Engineer: A leucine in a target loop stands out at this site, with side chains from the antibody's light chain gathered around it. The target is a ParE-like toxin domain-containing protein, possibly just one domain of it.

Target sequence: MIKVQLSNDNVLRVHYKAPQRIITKAVQLANEFINGSLLPRKLSNGKLRVIDVDTNNRIVIESTGKINLYEHQQYNKKIKLISR

Starting antibody Fv: VH: QVQLVQSGAEVKKPGSSVKVSCKASGYTFTSAFISWVRQAPGQGLEYLGIINTHNGSTNYNEKFKGRVTITADKSTSTAYMELSSLRSEDTAVYYCARRLAPFSLEERKKSVWGQGTMVTVSS VL: DVVMTQSPLSLPVTLGQPASISCRSSQSRTGSDRNPVIYWFQQRPGQSPRRLIYEISDRSSGVPDRFSGSGSGTDFTLKISRVEAEDVGVYYCMQVIGLTFTFGQGTKLEIK

Analyst: That leucine is L39. Target residues take no prefix, while H: and L: mark the binder's heavy and light chains, each numbered sequentially. All structures and outcomes here come from computation, not experiment.

Engineer: What does L:E55R do in CDR-L2?

Analyst: It gives a large predicted loss. The glutamate rests against L39, and with arginine the antibody has no reliable placement. A longer, positive side chain may be unwelcome near K42 and R49.

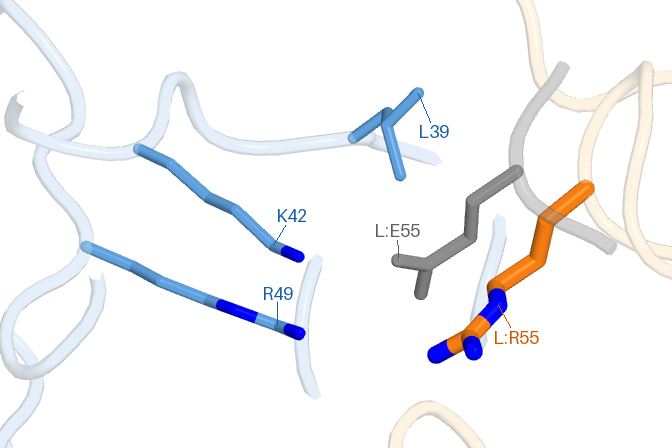
L:E55R is shown with L39, K42 and R49, with the old side chain gray, the new one orange and target residues blue. Here and below, any dashes link polar atoms that lie close in one sampled model; only those that persist from model to model count as bonds in the text.

Engineer: And H:N52H, in CDR-H2?

Analyst: That is expected to hurt badly. The asparagine hydrogen-bonds to N8, while the histidine variant yields no trustworthy complex. The ring may be too bulky to preserve that bond.

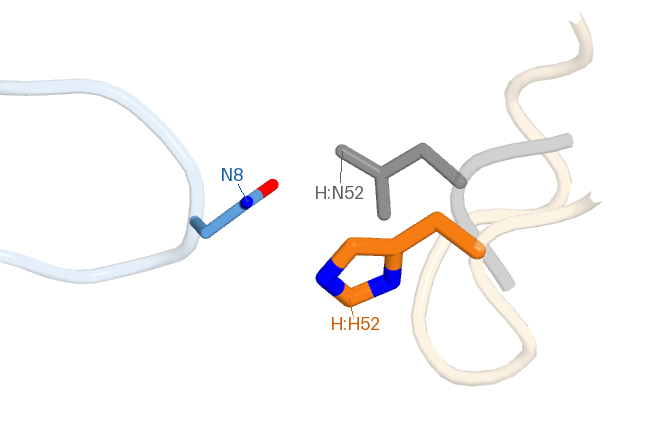
H:N52H is shown beside target N8.

Engineer: How about L:E55I together with L:G98N in CDR-L3?

Analyst: The pair scores far below the start. Originally L:E55 lies against L39 and L:G98 grazes N35 and S37. Afterward the binding arrangement is uncertain, and neither replacement can be blamed alone.

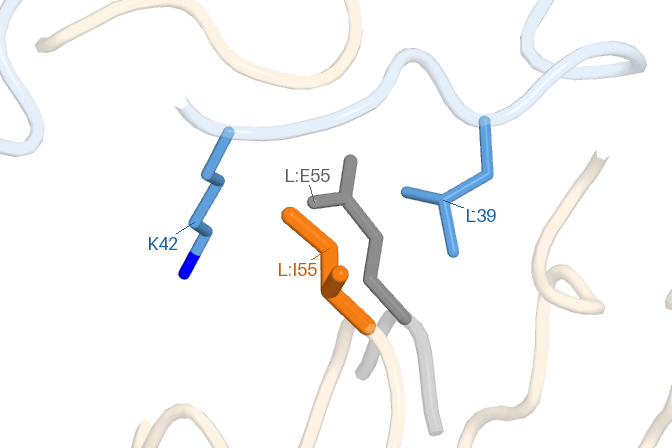
L:E55I is shown with target L39 and K42.

Engineer: What happens with L:I56W in CDR-L2?

Analyst: The predicted effect is strongly negative, so the start remains the best design so far. Isoleucine sits against L39, and tryptophan leaves no dependable fit, perhaps because its large ring lacks room.

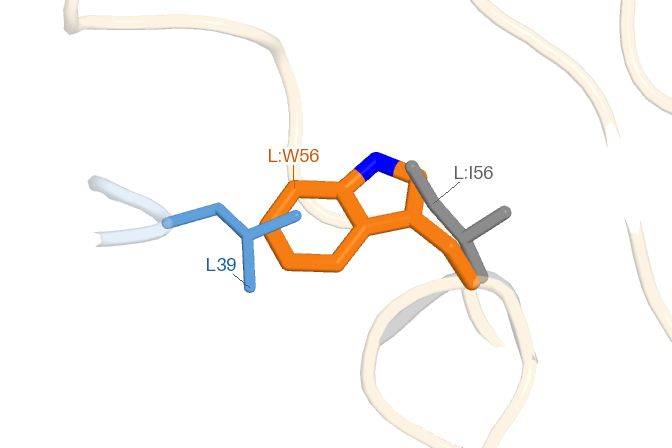
L:I56W is shown near target L39, with the variant laid onto the earlier design's pose.

Engineer: What about L:L99Q in CDR-L3?

Analyst: It brings a predicted gain and is carried forward. Leucine only leans on N35, whereas the glutamine amide hydrogen-bonds to its backbone. Elsewhere, the backbone of H:T30 bonds to N8, H:S104 meets T64, and H:L105 pairs backbone to backbone with S63. The H:P102 backbone bond to R49 and the L:V96 contact with S37 disappear. The benefit may come partly from this wider resettling.

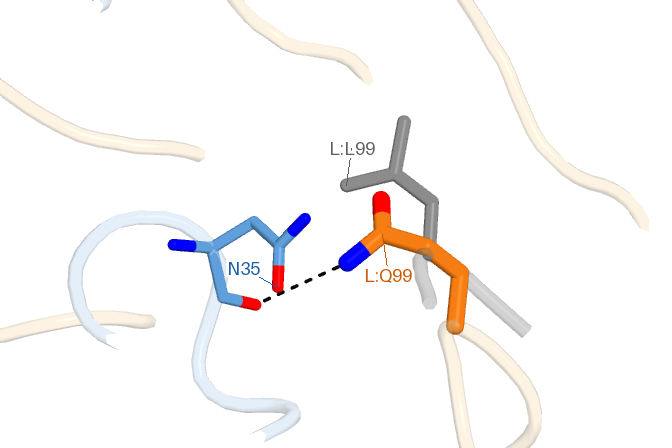
L:L99Q is shown beside target N35.

Engineer: Suppose we combine H:S31H in CDR-H1 with H:L105S in CDR-H3.

Analyst: That is predicted to be harmless but no better, and is not kept. Position H:31 only skims the target with either residue. Serine at H:105 retains the backbone pairing with S63, which needs no particular side chain, and adds another bond there. Meanwhile, H:H54 loses its packing against D9, as does L:D58 against K42.

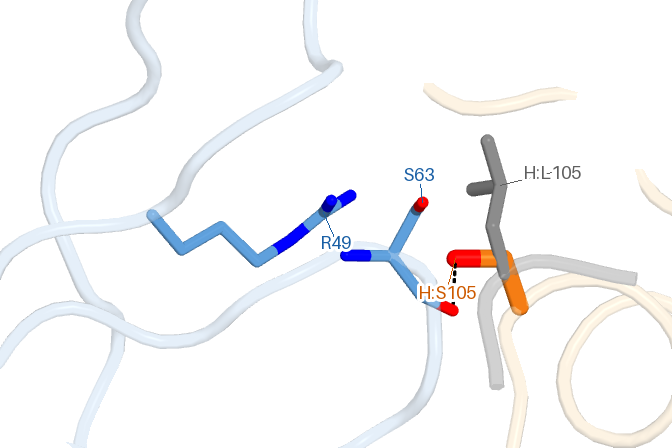
H:L105S is shown with target R49 and S63.

Engineer: How do L:E55D and L:Q99F fare together?

Analyst: They score far below the best design so far. In that design, L:E55 touches L39, bonds through its backbone to K42 and forms a salt bridge with R49. The variant has no convincing placement. Aspartate may be too short, and phenylalanine cannot make glutamine's bond to N35, but their effects cannot be separated.

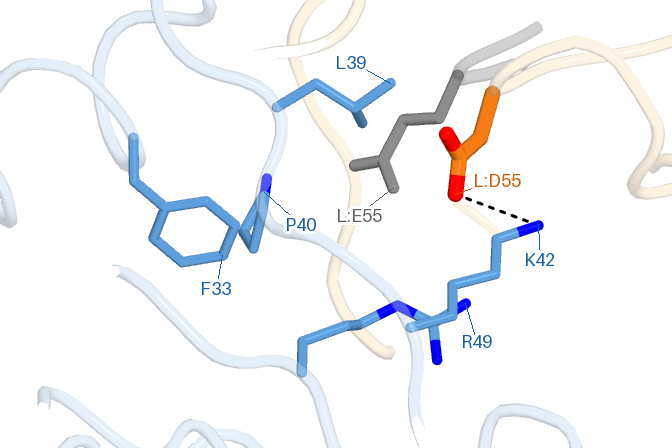
L:E55D is shown with target residues including L39, K42 and R49.

Engineer: What does H:R99T do in CDR-H3?

Analyst: The predicted effect is about neutral, and arginine stays. Threonine gives up the bond to the N35 backbone and makes no lasting contact. H:T30 and H:N52 switch their bonds from N8 to D9 and the S7 backbone, respectively, while L:V37 reaches G36 and L:S57 releases K42. These exchanges may roughly cancel.

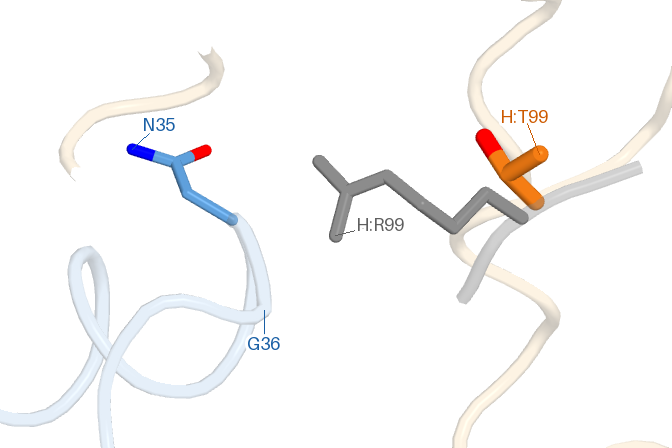
H:R99T is shown with target N35 and G36.

Engineer: And H:F103L, in the same loop?

Analyst: It is predicted to be helpful and becomes the best design so far. The phenylalanine contacts N10, F33 and I34 in the starting model, but with L:Q99 present it only brushes T64 and G65. Leucine nestles among N10, F33, I34, G65 and I67. Its smaller, branched shape seems to suit this largely hydrophobic patch better than a flat ring.

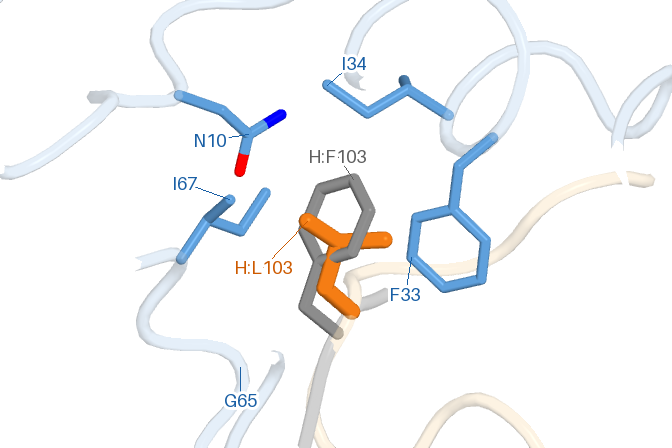
H:F103L is shown among target N10, F33, I34, G65 and I67.

Engineer: What about H:P102R in CDR-H3 with L:G31D in CDR-L1?

Analyst: This variant scores above the best design so far, and both replacements are kept. The proline has no persistent contact at this stage, arginine only grazes N8 and N10, and L:31 has no stable contact either way. Neighboring H:A101 gains packing against N8 and a backbone bond to N10, while H:H54 loses its bond to D9 and L:Q99 its packing against N35. Removing proline might free the loop, but neither replacement can be credited alone.

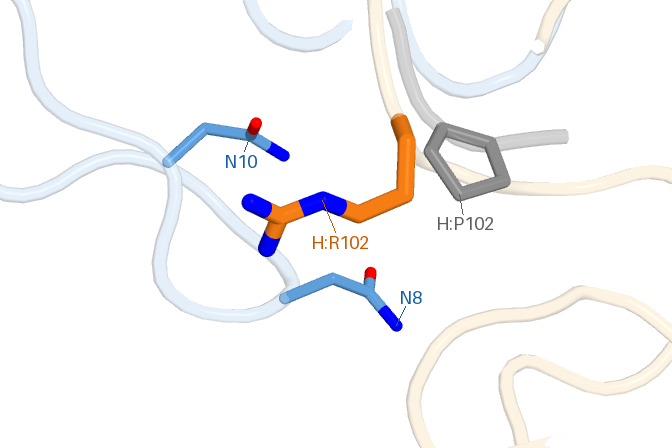
H:P102R is shown with target N8 and N10.

Engineer: How does H:F33V in CDR-H1 fare?

Analyst: A large predicted loss follows. The binder's phenylalanine lies against I34 and N35 on the target helix, and with valine no reliable complex emerges. Valine probably cannot cover that surface.

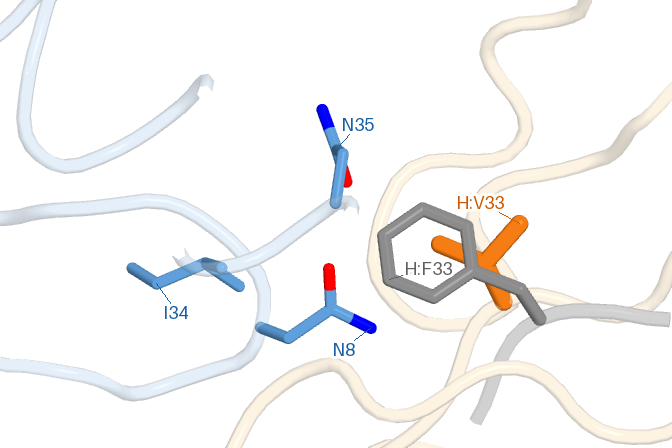
H:F33V is shown with target N8, I34 and N35.

Engineer: What happens with H:L103D?

Analyst: It is predicted to be very harmful. Leucine's packing around F33, I34 and I67 gives way to glancing contact with T64 and G65. Aspartate is similar in size, so the likely problem is the cost of burying its charge.

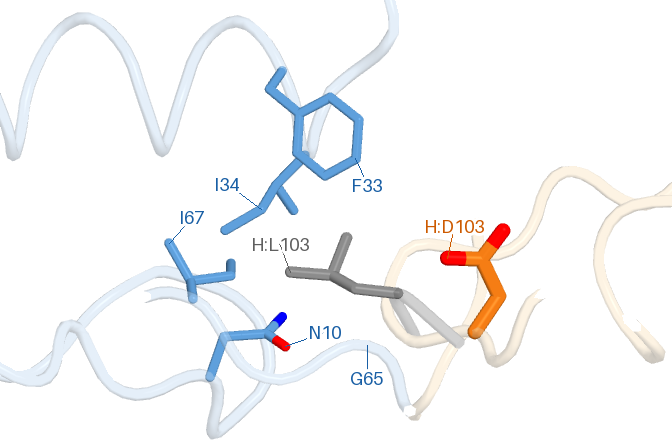
H:L103D is shown with target N10, F33, I34, G65 and I67.

Engineer: And H:F33H combined with L:D58L in CDR-L2?

Analyst: Together they are expected to hurt greatly. The antibody adopts a different pose, with histidine against L38 and L39 and bonded to the L39 backbone, away from phenylalanine's place on I34 and N35. Leucine at L:58 loses the salt bridge to K42 and finds no steady partner. Either replacement, or both, could be responsible.

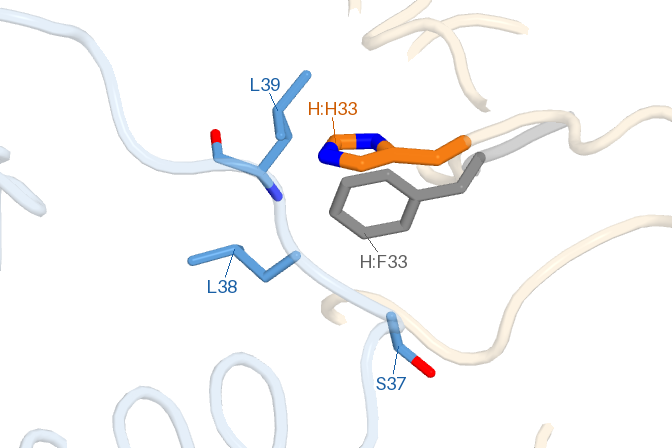
H:F33H is shown with target S37, L38 and L39, with the old binder laid onto the new pose.

Engineer: What about H:R99H with H:L103F?

Analyst: The predicted effect is negative. Histidine keeps arginine's bond to the N35 backbone but loses the one it now makes to I34. Phenylalanine reaches only F33 within leucine's patch, and new contacts elsewhere with D9, R49 and N35 apparently fail to compensate. This agrees with the earlier preference for leucine, though histidine may contribute.

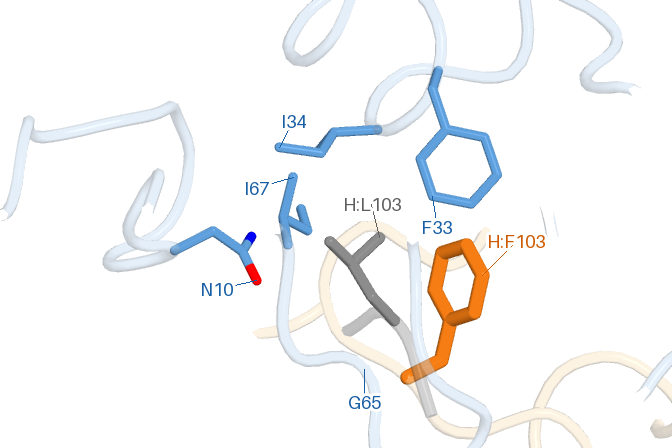
H:L103F is shown with target N10, F33, I34, G65 and I67.

Engineer: How does H:L103N compare?

Analyst: It scores far below the best design so far. The pose shifts, and asparagine leaves leucine's patch to skim residues around P40 and V50. H:R108 also loses F33, and L:V96 loses S37. Even an uncharged polar group seems poorly suited here.

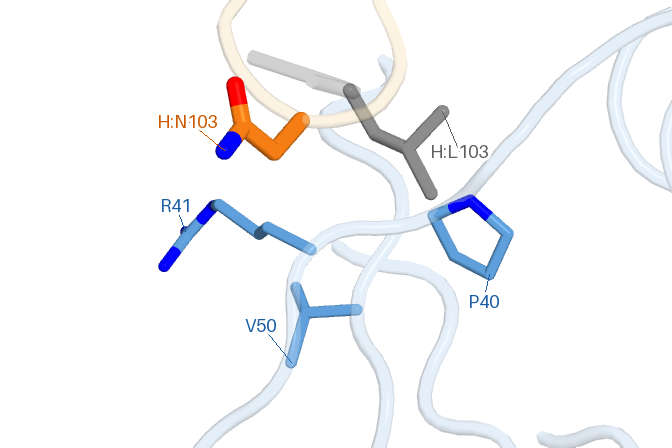
H:L103N is shown with target P40, R41 and V50, with the old binder laid onto the new pose.

Engineer: Which design ranks highest overall?

Analyst: The one carrying L:L99Q, H:F103L, H:P102R and L:G31D. It shows a large predicted gain over the start, and its interface is modelled with confidence.

Its sequence: VH: QVQLVQSGAEVKKPGSSVKVSCKASGYTFTSAFISWVRQAPGQGLEYLGIINTHNGSTNYNEKFKGRVTITADKSTSTAYMELSSLRSEDTAVYYCARRLARLSLEERKKSVWGQGTMVTVSS VL: DVVMTQSPLSLPVTLGQPASISCRSSQSRTDSDRNPVIYWFQQRPGQSPRRLIYEISDRSSGVPDRFSGSGSGTDFTLKISRVEAEDVGVYYCMQVIGQTFTFGQGTKLEIK

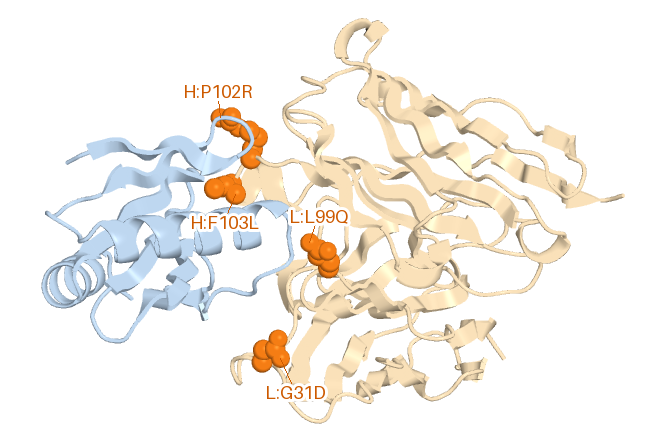
The whole final complex is shown with the target pale blue, the binder pale orange and side chains that differ from the start as orange spheres.

Engineer: So what does this target want from a binder?

Analyst: The predictions favor leucine at H:103 for the patch around F33, I34 and I67, phenylalanine at H:33 against the helix, and asparagine at H:52 bonding to N8. Around L39 and K42, they favor glutamate at L:55 and isoleucine at L:56. Aspartate at L:58 may matter too, though that evidence comes from a paired replacement.

Glutamine is preferred to leucine at L:99, although it is not among the final model's main contacts, and H:R102 and L:D31 are supported only together. H:31, H:99 and H:105 appear more tolerant. The predictions argue against aspartate, asparagine or phenylalanine at H:103, valine at H:33, bulky rings at H:52 or L:56, and a positive charge at L:55.